# Designing a helical minibinder for a MoaD/ThiS family protein

The target is a MoaD/ThiS family protein from Caulobacterales; the sequence may be one domain of it. The binder is a 67-residue helical minibinder.

Target sequence: MDERRRGRELAADLRPSAGNLLRRGGAPRMISVFVPSQLTAYTGGVTRVQAQGGTVGAVLDDLDRAYPGLKFRVIDEQDRVRRHMRLFVGQEETRDVRRSIAPGEELLIFGALSGG

Starting binder sequence: PTEAERIFDEVARRTKEILQSGELKFADAEEFLAWAERLFADLLDRLDPEARQNVLEFLRVMFERHQ

Computed backbone of the complex, before any changes:
């Protein structure tokens, strides 16, 4: 079986030094996210992570890209915050995934008061 | 809502008010948590151990962000 059938990448066509990806100055604008202890299995044990997004929903989408499955533990298929989950932006609780998150604000996720 | 949900709501509301008032000062999160465990003892004692720890985690994070 020839690995070329799998769409082998040609090194000459992919510039490893495609700009300064590995040496970028300043991080992109990121939102700090607190992940509760019930969910840190998804993040490899890390309780504070970074994500991009201007709303709760966008941040959760970005988190799920980095940590597959995490979003679904927090919101359901209809984008409703699950009953047992509590979300805060700054010091204000929200259940609305359209809530905006300004630079300097954080998303805090707190987990389950019932085992369900 | 469940009793645990009602307890979380009450703790969250009261903690937000207390921290925003600025009337109390704490040297660190451990001092705050010891005080909060006293303040909310009646509520926290009704929770099973996992729910209690979730509330304490919430309180710690709320305090740390307020600083």
């Amino acid at each position: 079986m020839d690995e070329r059938r799998r769409g082998r990448e040609l090194a000459a066509d992919l510039r490893p030094s495609a700009g300064n990806l590995l040496r970028r100055g300043g991080a992109p604008r990121m939102i700090s996210v607190f992940v509760p202890s019930q969910l840190t299995a998804y993040t490899g044990g890390v309780t504070r992570v970074q994500a991009q997004g201007g709303t709760v929903g966008a941040v959760l989408d970005d988190l799920d890209r980095a940590y597959p499955g995490l979003k679904f533990r927090v919101i359901d298929e209809q984008d409703r915050v699950r009953r047992h989950m509590r979300l805060f932006v700054g010091q204000e609780e929200t259940r609305d995934v359209r809530r905006s998150i300004a630079p300097g604000e954080e998303l805090l996720i707190f987990g389950a008061l019932s085992g369900g | 809502p469940t009793e645990a949900e009602r307890i979380f709501d009450e703790v969250a509301r009261r903690t937000k008010e207390i921290l925003q008032s600025g009337e109390l000062k704490f040297a660190d999160a451990e001092e705050f948590l010891a005080w909060a465990e006293r303040l909310f003892a009646d509520l926290l004692d009704r929770l099973d151990p996992e729910a209690r720890q979730n509330v304490l985690e919430f309180l710690r994070v709320m305090f740390e962000r307020h600083q």

The site poses a mixed chemical problem. Its strands offer a greasy patch of Phe34, Phe88, Leu108 and Phe110, but the positively charged Arg48, Arg83 and Arg86 sit among and around these residues. The neighbouring loops add polar groups such as Ser37, Gln38 and Gln91, along with the greasy Leu113. A binder has to cover the oily surface and also answer the charges and polar groups beside it.

Each variant below is built on the template, meaning the best design so far. Pause after each swap is described and guess what follows. The structures, like every effect on binding, come from a prediction model's assessment of the interface; nothing here was measured.

## 1. Glu5 to Lys with Gln20 to Asn

Both positions are on the binder's first helix. In the template, Glu5 packs against target Arg83 and forms a salt bridge with it, while Gln20 only grazes target Gln91. The swaps reverse the charge at position 5 and shorten the side chain at position 20.

In the event of these swaps, predicted affinity for the target will probably decrease by a wide margin. The template stays as it is. The model finds no placement it trusts, so there are no new contacts to read. Lys5 would bring a positive charge towards Arg83, which probably hurts, but the variant cannot separate that from the change at position 20.

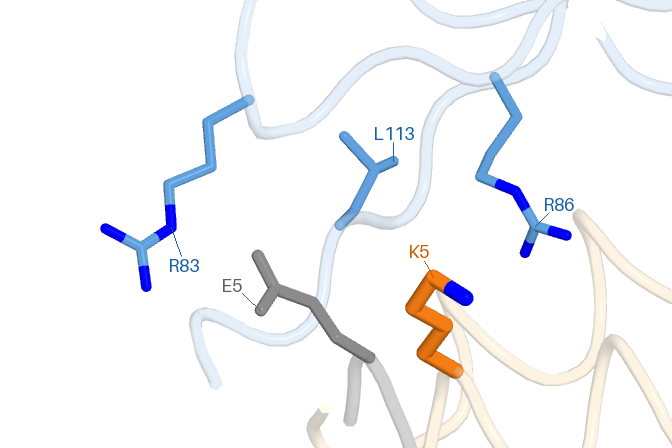
Close-up of the Glu5 to Lys swap, with the old side chain in grey, the new one in orange and target residues Arg83, Arg86 and Leu113 in blue. Throughout, dashed lines are the polar contacts of just the one model drawn; some don't hold up in repeat predictions, and the text doesn't count them.

## 2. Leu24 to Gln with Glu30 to Arg

Leu24 lies in a loop and Glu30 on the second helix. Neither has a steady contact with the target. One swap replaces a greasy side chain with a polar one; the other turns a negative charge positive.

For this variant, we'd expect binding to be stronger than the template's. Gln24 and Arg30 are both carried forward. Neither gains a steady target contact, so the interface does not explain the improvement, and the pair leaves open which swap matters.

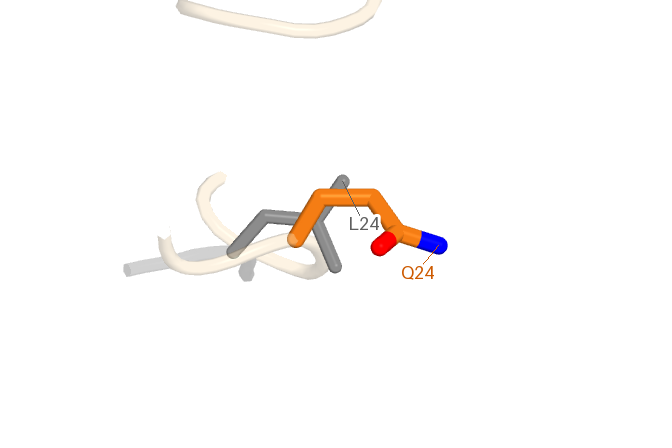
Close-up of the Leu24 to Gln swap, with no target residue close enough to be drawn.

## 3. Glu5 to Gln

Glu5 forms a salt bridge with target Arg83. Gln is nearly the same size and still polar, but carries no charge.

Under this variant, interaction with the target is predicted to be strongly disfavoured, and Glu5 is retained. Gln5 merely brushes Arg83. Elsewhere, binder Glu50 gains packing on target Leu113, while Ala4 loses its packing there and Glu57 loses its packing on Pro36. With size almost unchanged, the missing negative charge is the likeliest reason.

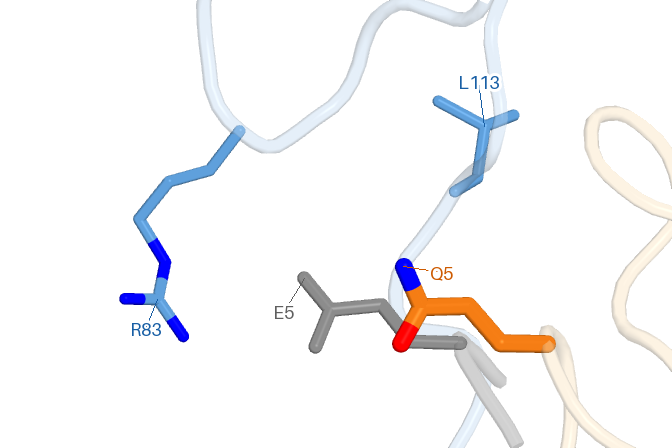
Close-up of the Glu5 to Gln swap, with target residues Arg83 and Leu113.

## 4. Val61 to Tyr

Val61, on the third helix, packs against target Phe34, Leu108 and Phe110. Tyr is also able to pack, but is much larger and adds a hydroxyl group.

Introduce this swap and what you get is a large predicted decline in binding. Val61 remains in the template. No reliable pose emerges, so the new contacts are unknown. The added bulk may be more than this greasy spot can accept.

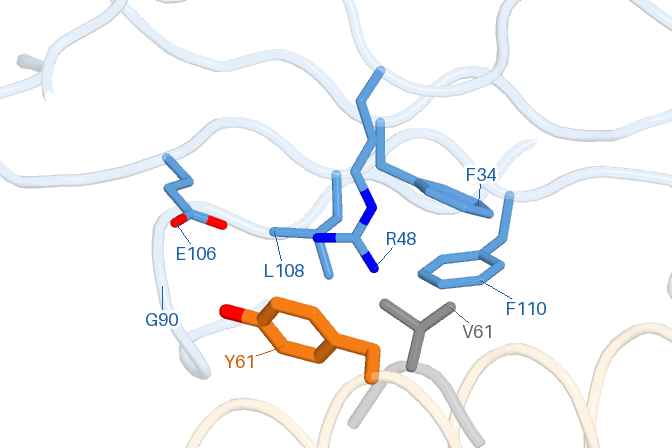
Close-up of the Val61 to Tyr swap, with target residues Phe34, Arg48, Gly90, Glu106, Leu108 and Phe110.

## 5. Phe8 to Met with Glu57 to Tyr

Phe8, on the first helix, packs against target Arg86 and Ala112. Glu57, on the third, packs on Phe34 and Pro36, and its side chain hydrogen-bonds to both the backbone and side chain of Ser37. The swaps exchange an aromatic ring for a flexible chain at position 8, and an acid for an aromatic ring at position 57.

In the event of this pair, predicted affinity will probably decrease sharply. Neither swap is kept. The model cannot settle the complex with confidence, and because both positions touch the target, the loss cannot be assigned to either one.

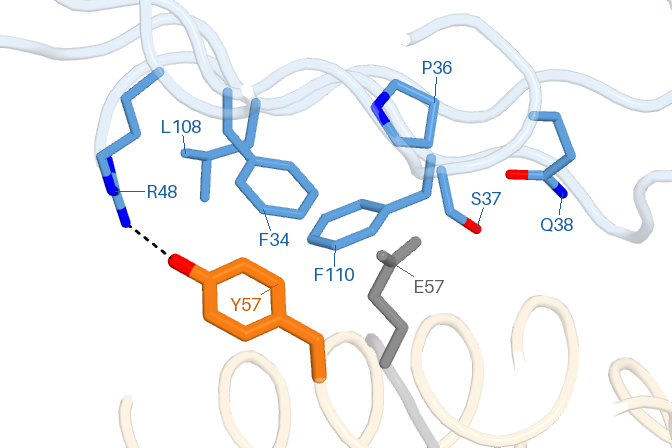
Close-up of the Glu57 to Tyr swap, with target residues Phe34, Pro36, Ser37, Gln38, Arg48, Leu108 and Phe110.

## 6. Glu37 to Arg

Glu37 is on the second helix, without a steady target contact. The swap reverses its charge.

For this variant, we'd expect binding to be stronger than the template's. Arg37 joins Gln24 and Arg30 in the template. It makes no steady target contact either. Elsewhere, Ala4 loses packing on target Leu113, Glu57 loses packing on Pro36, and binder Arg65 now lies near the like-charged Arg48. None of these shifts explains the gain.

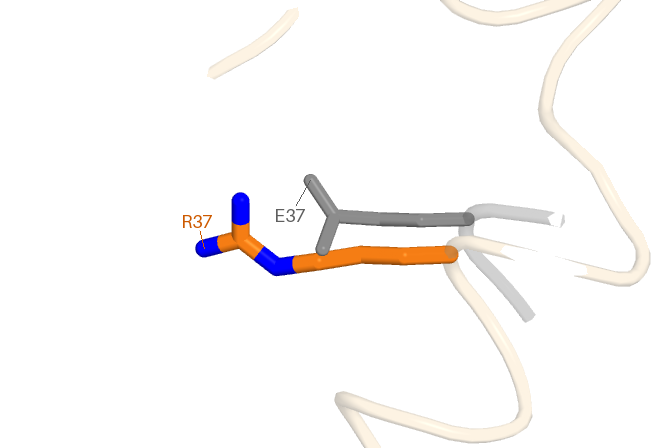
Close-up of the Glu37 to Arg swap, with no target residue close enough to be drawn.

## 7. Glu5 to Tyr with Val61 to Ala

Glu5 packs on target Arg83 and Leu113 and holds its salt bridge with Arg83. Val61 packs on Phe34, Leu108 and Phe110. Tyr5 would bring a ring in place of a charge; Ala61 would be smaller than Val.

Under this variant, interaction with the target is predicted to be strongly disfavoured. The template keeps Glu5 and Val61. No trustworthy pose is available. Losing charge at one position and greasy bulk at the other could both contribute, but their shares are unknown.

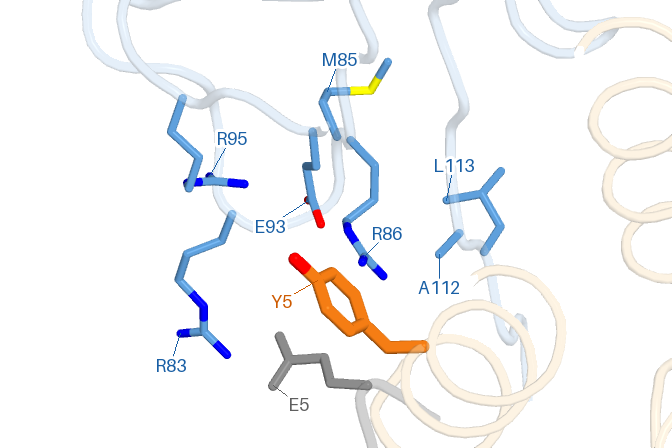
Close-up of the Glu5 to Tyr swap, with target residues Arg83, Met85, Arg86, Glu93, Arg95, Ala112 and Leu113.

## 8. Arg65 to Ser

Arg65, near the end of the third helix, packs on target Glu106 and Leu108 and forms a salt bridge with Glu106. It also sits close to target Arg48, which has the same charge. Ser is small, polar and neutral.

Introduce this swap and what you get is a predicted improvement in binding. Ser65 is carried forward. It hydrogen-bonds to Glu106, and the backbone of binder Met62 gains a hydrogen bond to Gln91. Relief from the like charge at Arg48 may outweigh the lost salt bridge.

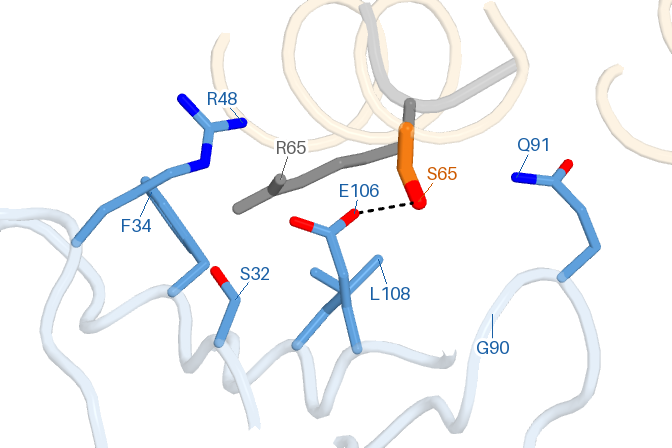
Close-up of the Arg65 to Ser swap, with target residues Ser32, Phe34, Arg48, Gly90, Gln91, Glu106 and Leu108.

## 9. Phe58 to Met

Phe58, on the third helix, packs against target Phe88 and Phe110. Met is greasy too, but has no aromatic ring.

In the event of this swap, predicted affinity will probably decrease by a large amount, so Phe58 stays. Met58 packs only on Phe110. Phe8 gains contact with Phe110 and Gln20 hydrogen-bonds to Gln91, but Met62 loses its packing on Phe88 and its contacts with Gln91, and Asp9 comes near the like-charged Glu93. The flexible chain seems a poor substitute for the ring.

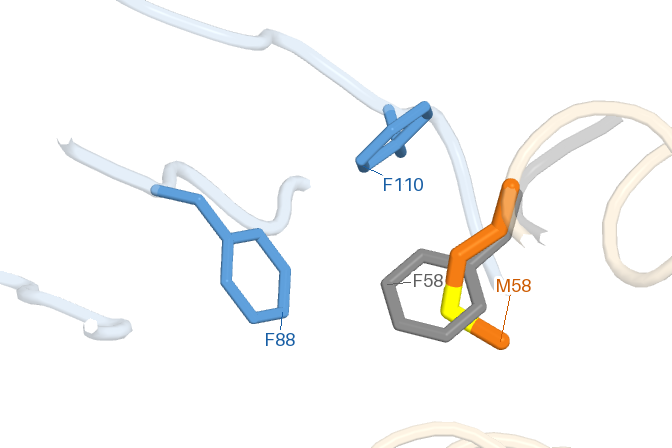
Close-up of the Phe58 to Met swap, with target residues Phe88 and Phe110.

## 10. Ala4 to His with Val61 to Trp

Ala4, near the start of the first helix, skims target Leu113, Ser114 and Gly115. Val61 packs on Phe34, Leu108 and Phe110. Both swaps install larger, ring-bearing side chains.

For this variant, we'd expect binding to be far weaker than the template's, which is left unchanged. The model offers no dependable pose. Excess bulk at position 61 is a plausible cause, though His4 could also contribute.

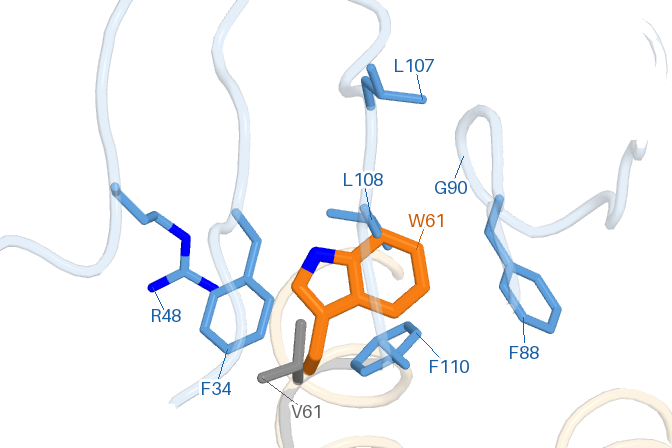
Close-up of the Val61 to Trp swap, laid onto the earlier design's pose, with target residues Phe34, Arg48, Phe88, Gly90, Leu107, Leu108 and Phe110.

## 11. Glu57 to Asp

Glu57 packs on target Phe34 and hydrogen-bonds to the backbone and side chain of Ser37. Asp keeps the negative charge on a shorter side chain.

Under this variant, interaction with the target is predicted to be disfavoured, and Glu57 is retained. Asp57 just touches Ser37 and Phe110, without the earlier hydrogen bonds. Charge alone appears insufficient here; the shorter reach probably matters.

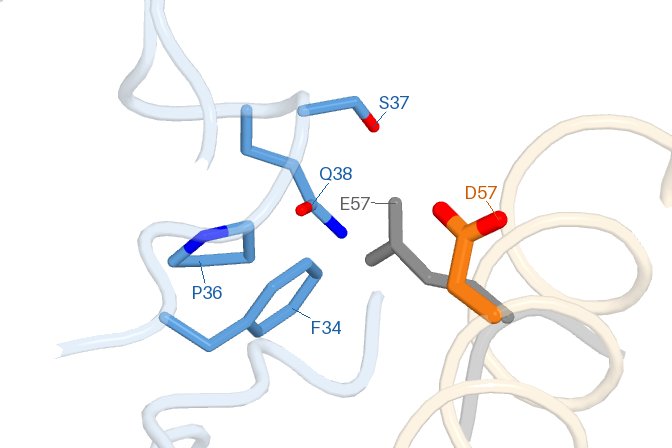
Close-up of the Glu57 to Asp swap, with target residues Phe34, Pro36, Ser37 and Gln38.

## 12. Phe8 to Val

Phe8 packs against target Arg86, Phe88 and Leu113. Val is greasy but smaller, and not aromatic.

Introduce this swap and what you get is a large predicted decline in binding. Phe8 stays in the template. Val8 packs on Ala112 instead. His66 gains a hydrogen bond to Gln91, but Asn54 loses its hydrogen bond to Gln38, Met62 loses its contacts with Gln91, and Asp9 nears Glu93. The smaller side chain probably covers too little of the surface.

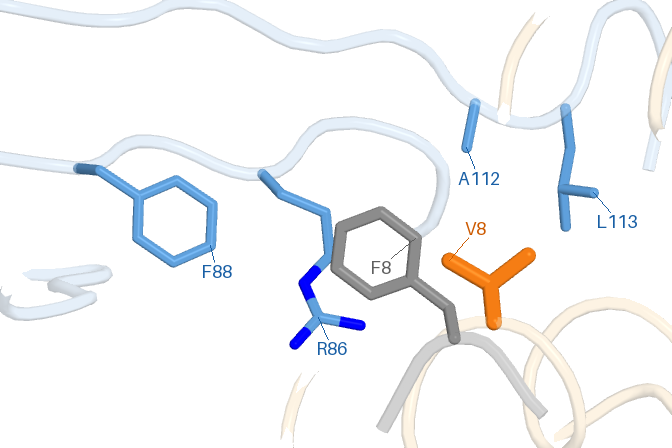
Close-up of the Phe8 to Val swap, with target residues Arg86, Phe88, Ala112 and Leu113.

## 13. Met62 to Asn

Met62, on the third helix, packs on target Phe88, Gln91 and Phe110, and its backbone hydrogen-bonds to Gln91. Asn is shorter and polar.

In the event of this swap, predicted affinity will probably decrease markedly. Met62 is kept. Asn62 hydrogen-bonds to Gln91 but loses the packing, and Glu57 loses its hydrogen bond to the Ser37 side chain. A polar contact seems unable to repay the lost greasy cover.

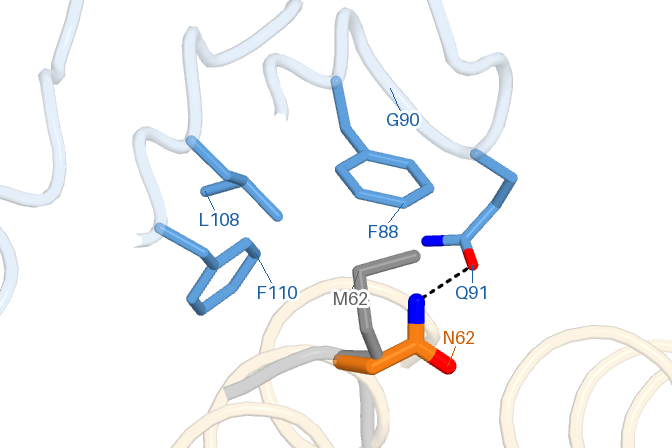
Close-up of the Met62 to Asn swap, with target residues Phe88, Gly90, Gln91, Leu108 and Phe110.

## 14. Glu57 to His

Glu57 combines packing on target Phe34 with side-chain hydrogen bonds to Ser37. His offers a polar ring instead of an acid.

For this variant, we'd expect binding to be far weaker than the template's, so Glu57 remains. His57 still packs on Phe34, but the Ser37 hydrogen bonds vanish. So do the Glu5 salt bridge with Arg83, the Asn54 hydrogen bond to Gln38 and the Met62 backbone hydrogen bond to Gln91, while Asp9 approaches Glu93. Losing the acid probably hurts locally, though the damage is widespread.

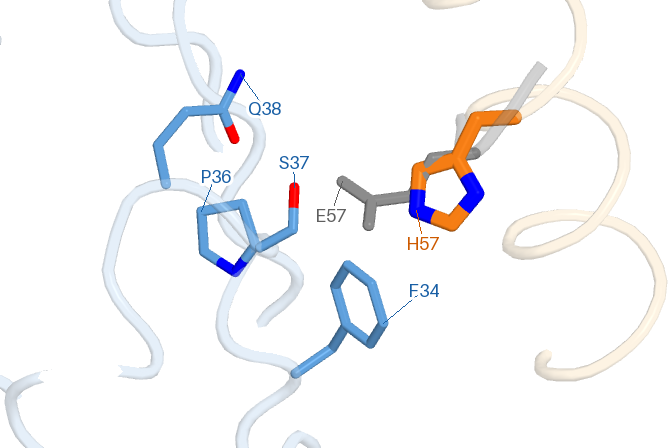
Close-up of the Glu57 to His swap, with target residues Phe34, Pro36, Ser37 and Gln38.

## 15. Glu5 to Trp

Glu5 holds its salt bridge with target Arg83. Trp gives up the charge for a large aromatic surface.

Under this variant, interaction with the target is predicted to be disfavoured, and the template does not change. Trp5 packs on Arg86 and Leu113, while Asp9 comes close to the like-charged Glu93. The new packing apparently does not compensate for the lost charge pairing.

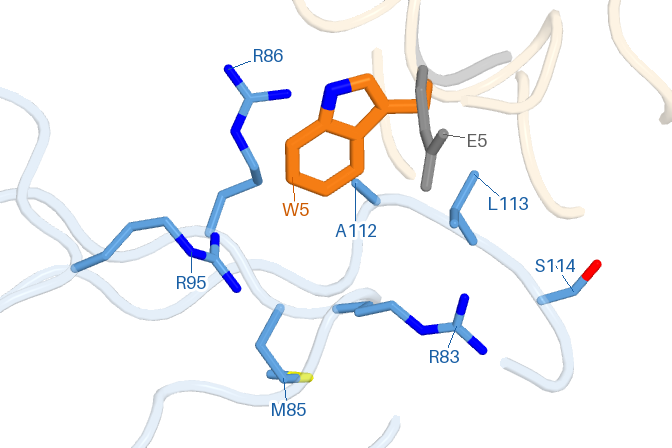
Close-up of the Glu5 to Trp swap, with target residues Arg83, Met85, Arg86, Arg95, Ala112, Leu113 and Ser114.

## 16. Asp9 to Glu with Asn54 to Gln

Asp9, on the first helix, forms a salt bridge with target Arg86. Asn54, on the third, packs on Ala112 and Leu113, and its side chain hydrogen-bonds to Gln38 and to the backbone of Gly111 and Ala112. Each swap keeps the chemical group but lengthens the side chain.

Introduce this pair and what you get is a large predicted decline in binding. Neither swap is adopted. Glu9 preserves the salt bridge, whereas Gln54 retains only packing on Leu113. Phe8, Glu57 and Met62 also lose contacts, though His66 gains a hydrogen bond to Gln91. The local losses point towards position 54, but the pair does not prove it.

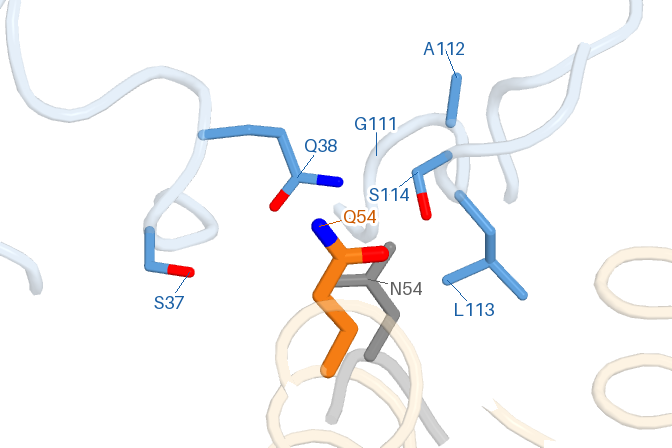
Close-up of the Asn54 to Gln swap, with target residues Ser37, Gln38, Gly111, Ala112, Leu113 and Ser114.

## 17. Glu57 to Ser

Glu57 packs on target Phe34 and hydrogen-bonds to Ser37. Ser is polar, but short and uncharged.

In the event of this swap, predicted affinity will probably decrease, and Glu57 holds its place. Ser57 has only a marginal touch on Phe34. His66 gains a hydrogen bond to Gln91 as the Met62 backbone loses one. Ser is probably too small to replace Glu's contacts.

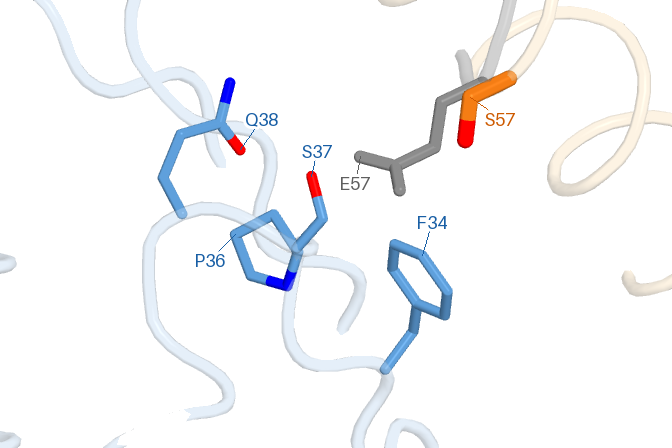
Close-up of the Glu57 to Ser swap, with target residues Phe34, Pro36, Ser37 and Gln38.

## 18. Ala4 to Leu with Glu50 to Trp

Ala4 lightly touches target Leu113, Ser114 and Gly115. Glu50, on the third helix, has no steady target contact. Both swaps add greasy bulk.

For this variant, we'd expect binding to be on par with the template's, so neither swap is carried forward. Leu4 packs on Leu113 and Ser114, and Trp50 packs on Ala112. The contacts do not explain why this extra packing brings no predicted gain.

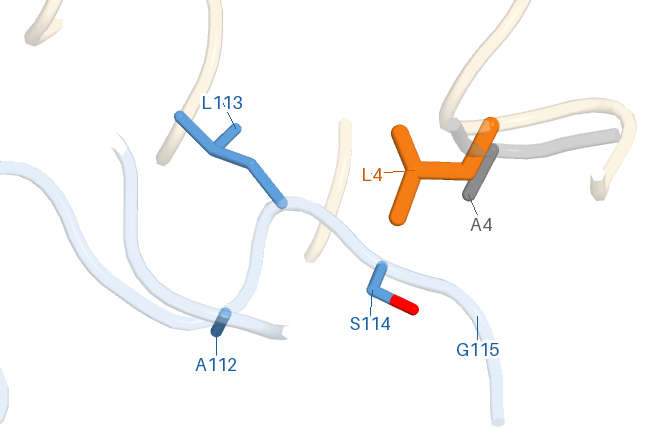
Close-up of the Ala4 to Leu swap, with target residues Ala112, Leu113, Ser114 and Gly115.

## 19. Glu57 to Met

Glu57 packs on target Phe34 and hydrogen-bonds to Ser37. Met has comparable length, but is greasy and uncharged.

Under this variant, interaction with the target is predicted to be disfavoured, leaving Glu57 in the template. Met57 keeps the packing on Phe34 but not the hydrogen bonds, and Met62 loses packing on Phe110. Similar length without the acid seems not to be enough.

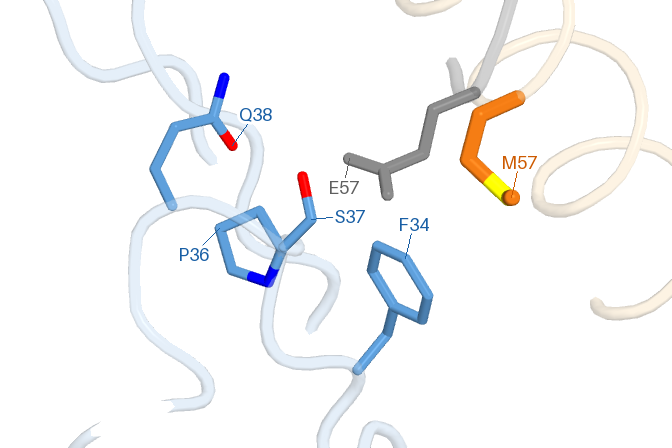
Close-up of the Glu57 to Met swap, with target residues Phe34, Pro36, Ser37 and Gln38.

## The best design

The best design is the template that emerges from the Arg65 to Ser variant. It carries Gln24, Arg30, Arg37 and Ser65, and its predicted binding is far stronger than the starting design's. Whether it binds in reality remains unknown.

Final binder sequence: PTEAERIFDEVARRTKEILQSGEQKFADAREFLAWARRLFADLLDRLDPEARQNVLEFLRVMFESHQ

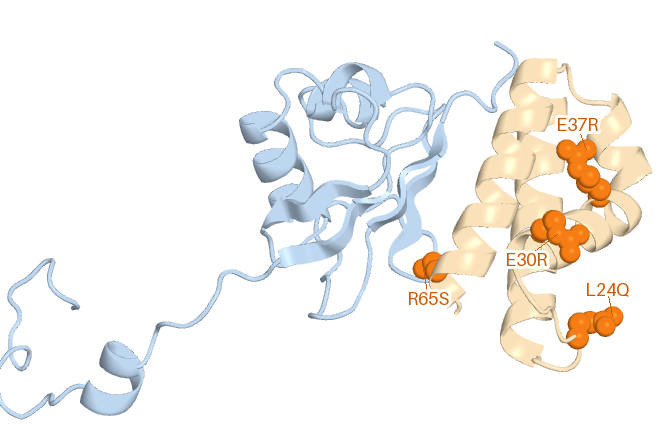
The whole final complex, with the target in pale blue, the binder in pale orange and the side chains that differ from the start as orange spheres.

## What this target wants from a binder

The predictions favour a greasy core framed by well-placed polar and acidic groups. At positions 8 and 58, they favour Phe against the target's Phe88 and its neighbours: Val8 and Met58 each fare much worse alone. Position 62 favours Met over Asn. Position 61 favours the modest bulk of Val; Tyr is strongly disfavoured alone, while the evidence against Ala and Trp comes only from paired swaps.

Around that core, the predictions favour an acid facing the arginines. Glu5 suits Arg83, and neither neutral Gln nor greasy Trp replaces it. Lys and Tyr also appear in poor variants, but with other changes. Asp9 pairs with Arg86 and Glu64 with Arg48; position 64 is never varied, and Glu9 is tested only alongside Gln54, so their importance is less certain.

Position 57 wants both the length and the acid of Glu, to reach Ser37 while covering Phe34. Asp, Ser, Met and His each fall short alone. Asn54 makes a rich set of contacts and looks worth keeping, though its swap was never isolated. At position 65, small, polar Ser is favoured over Arg, which suggests avoiding positive charge near Arg48.

Extra bulk at the edge, as with Leu4 and Trp50 together, earns no predicted benefit. Away from the interface, Arg37 is favoured alone, and Gln24 with Arg30 as a pair, for reasons the contacts do not reveal. Such positions are worth exploring, but they offer no firm chemical rule.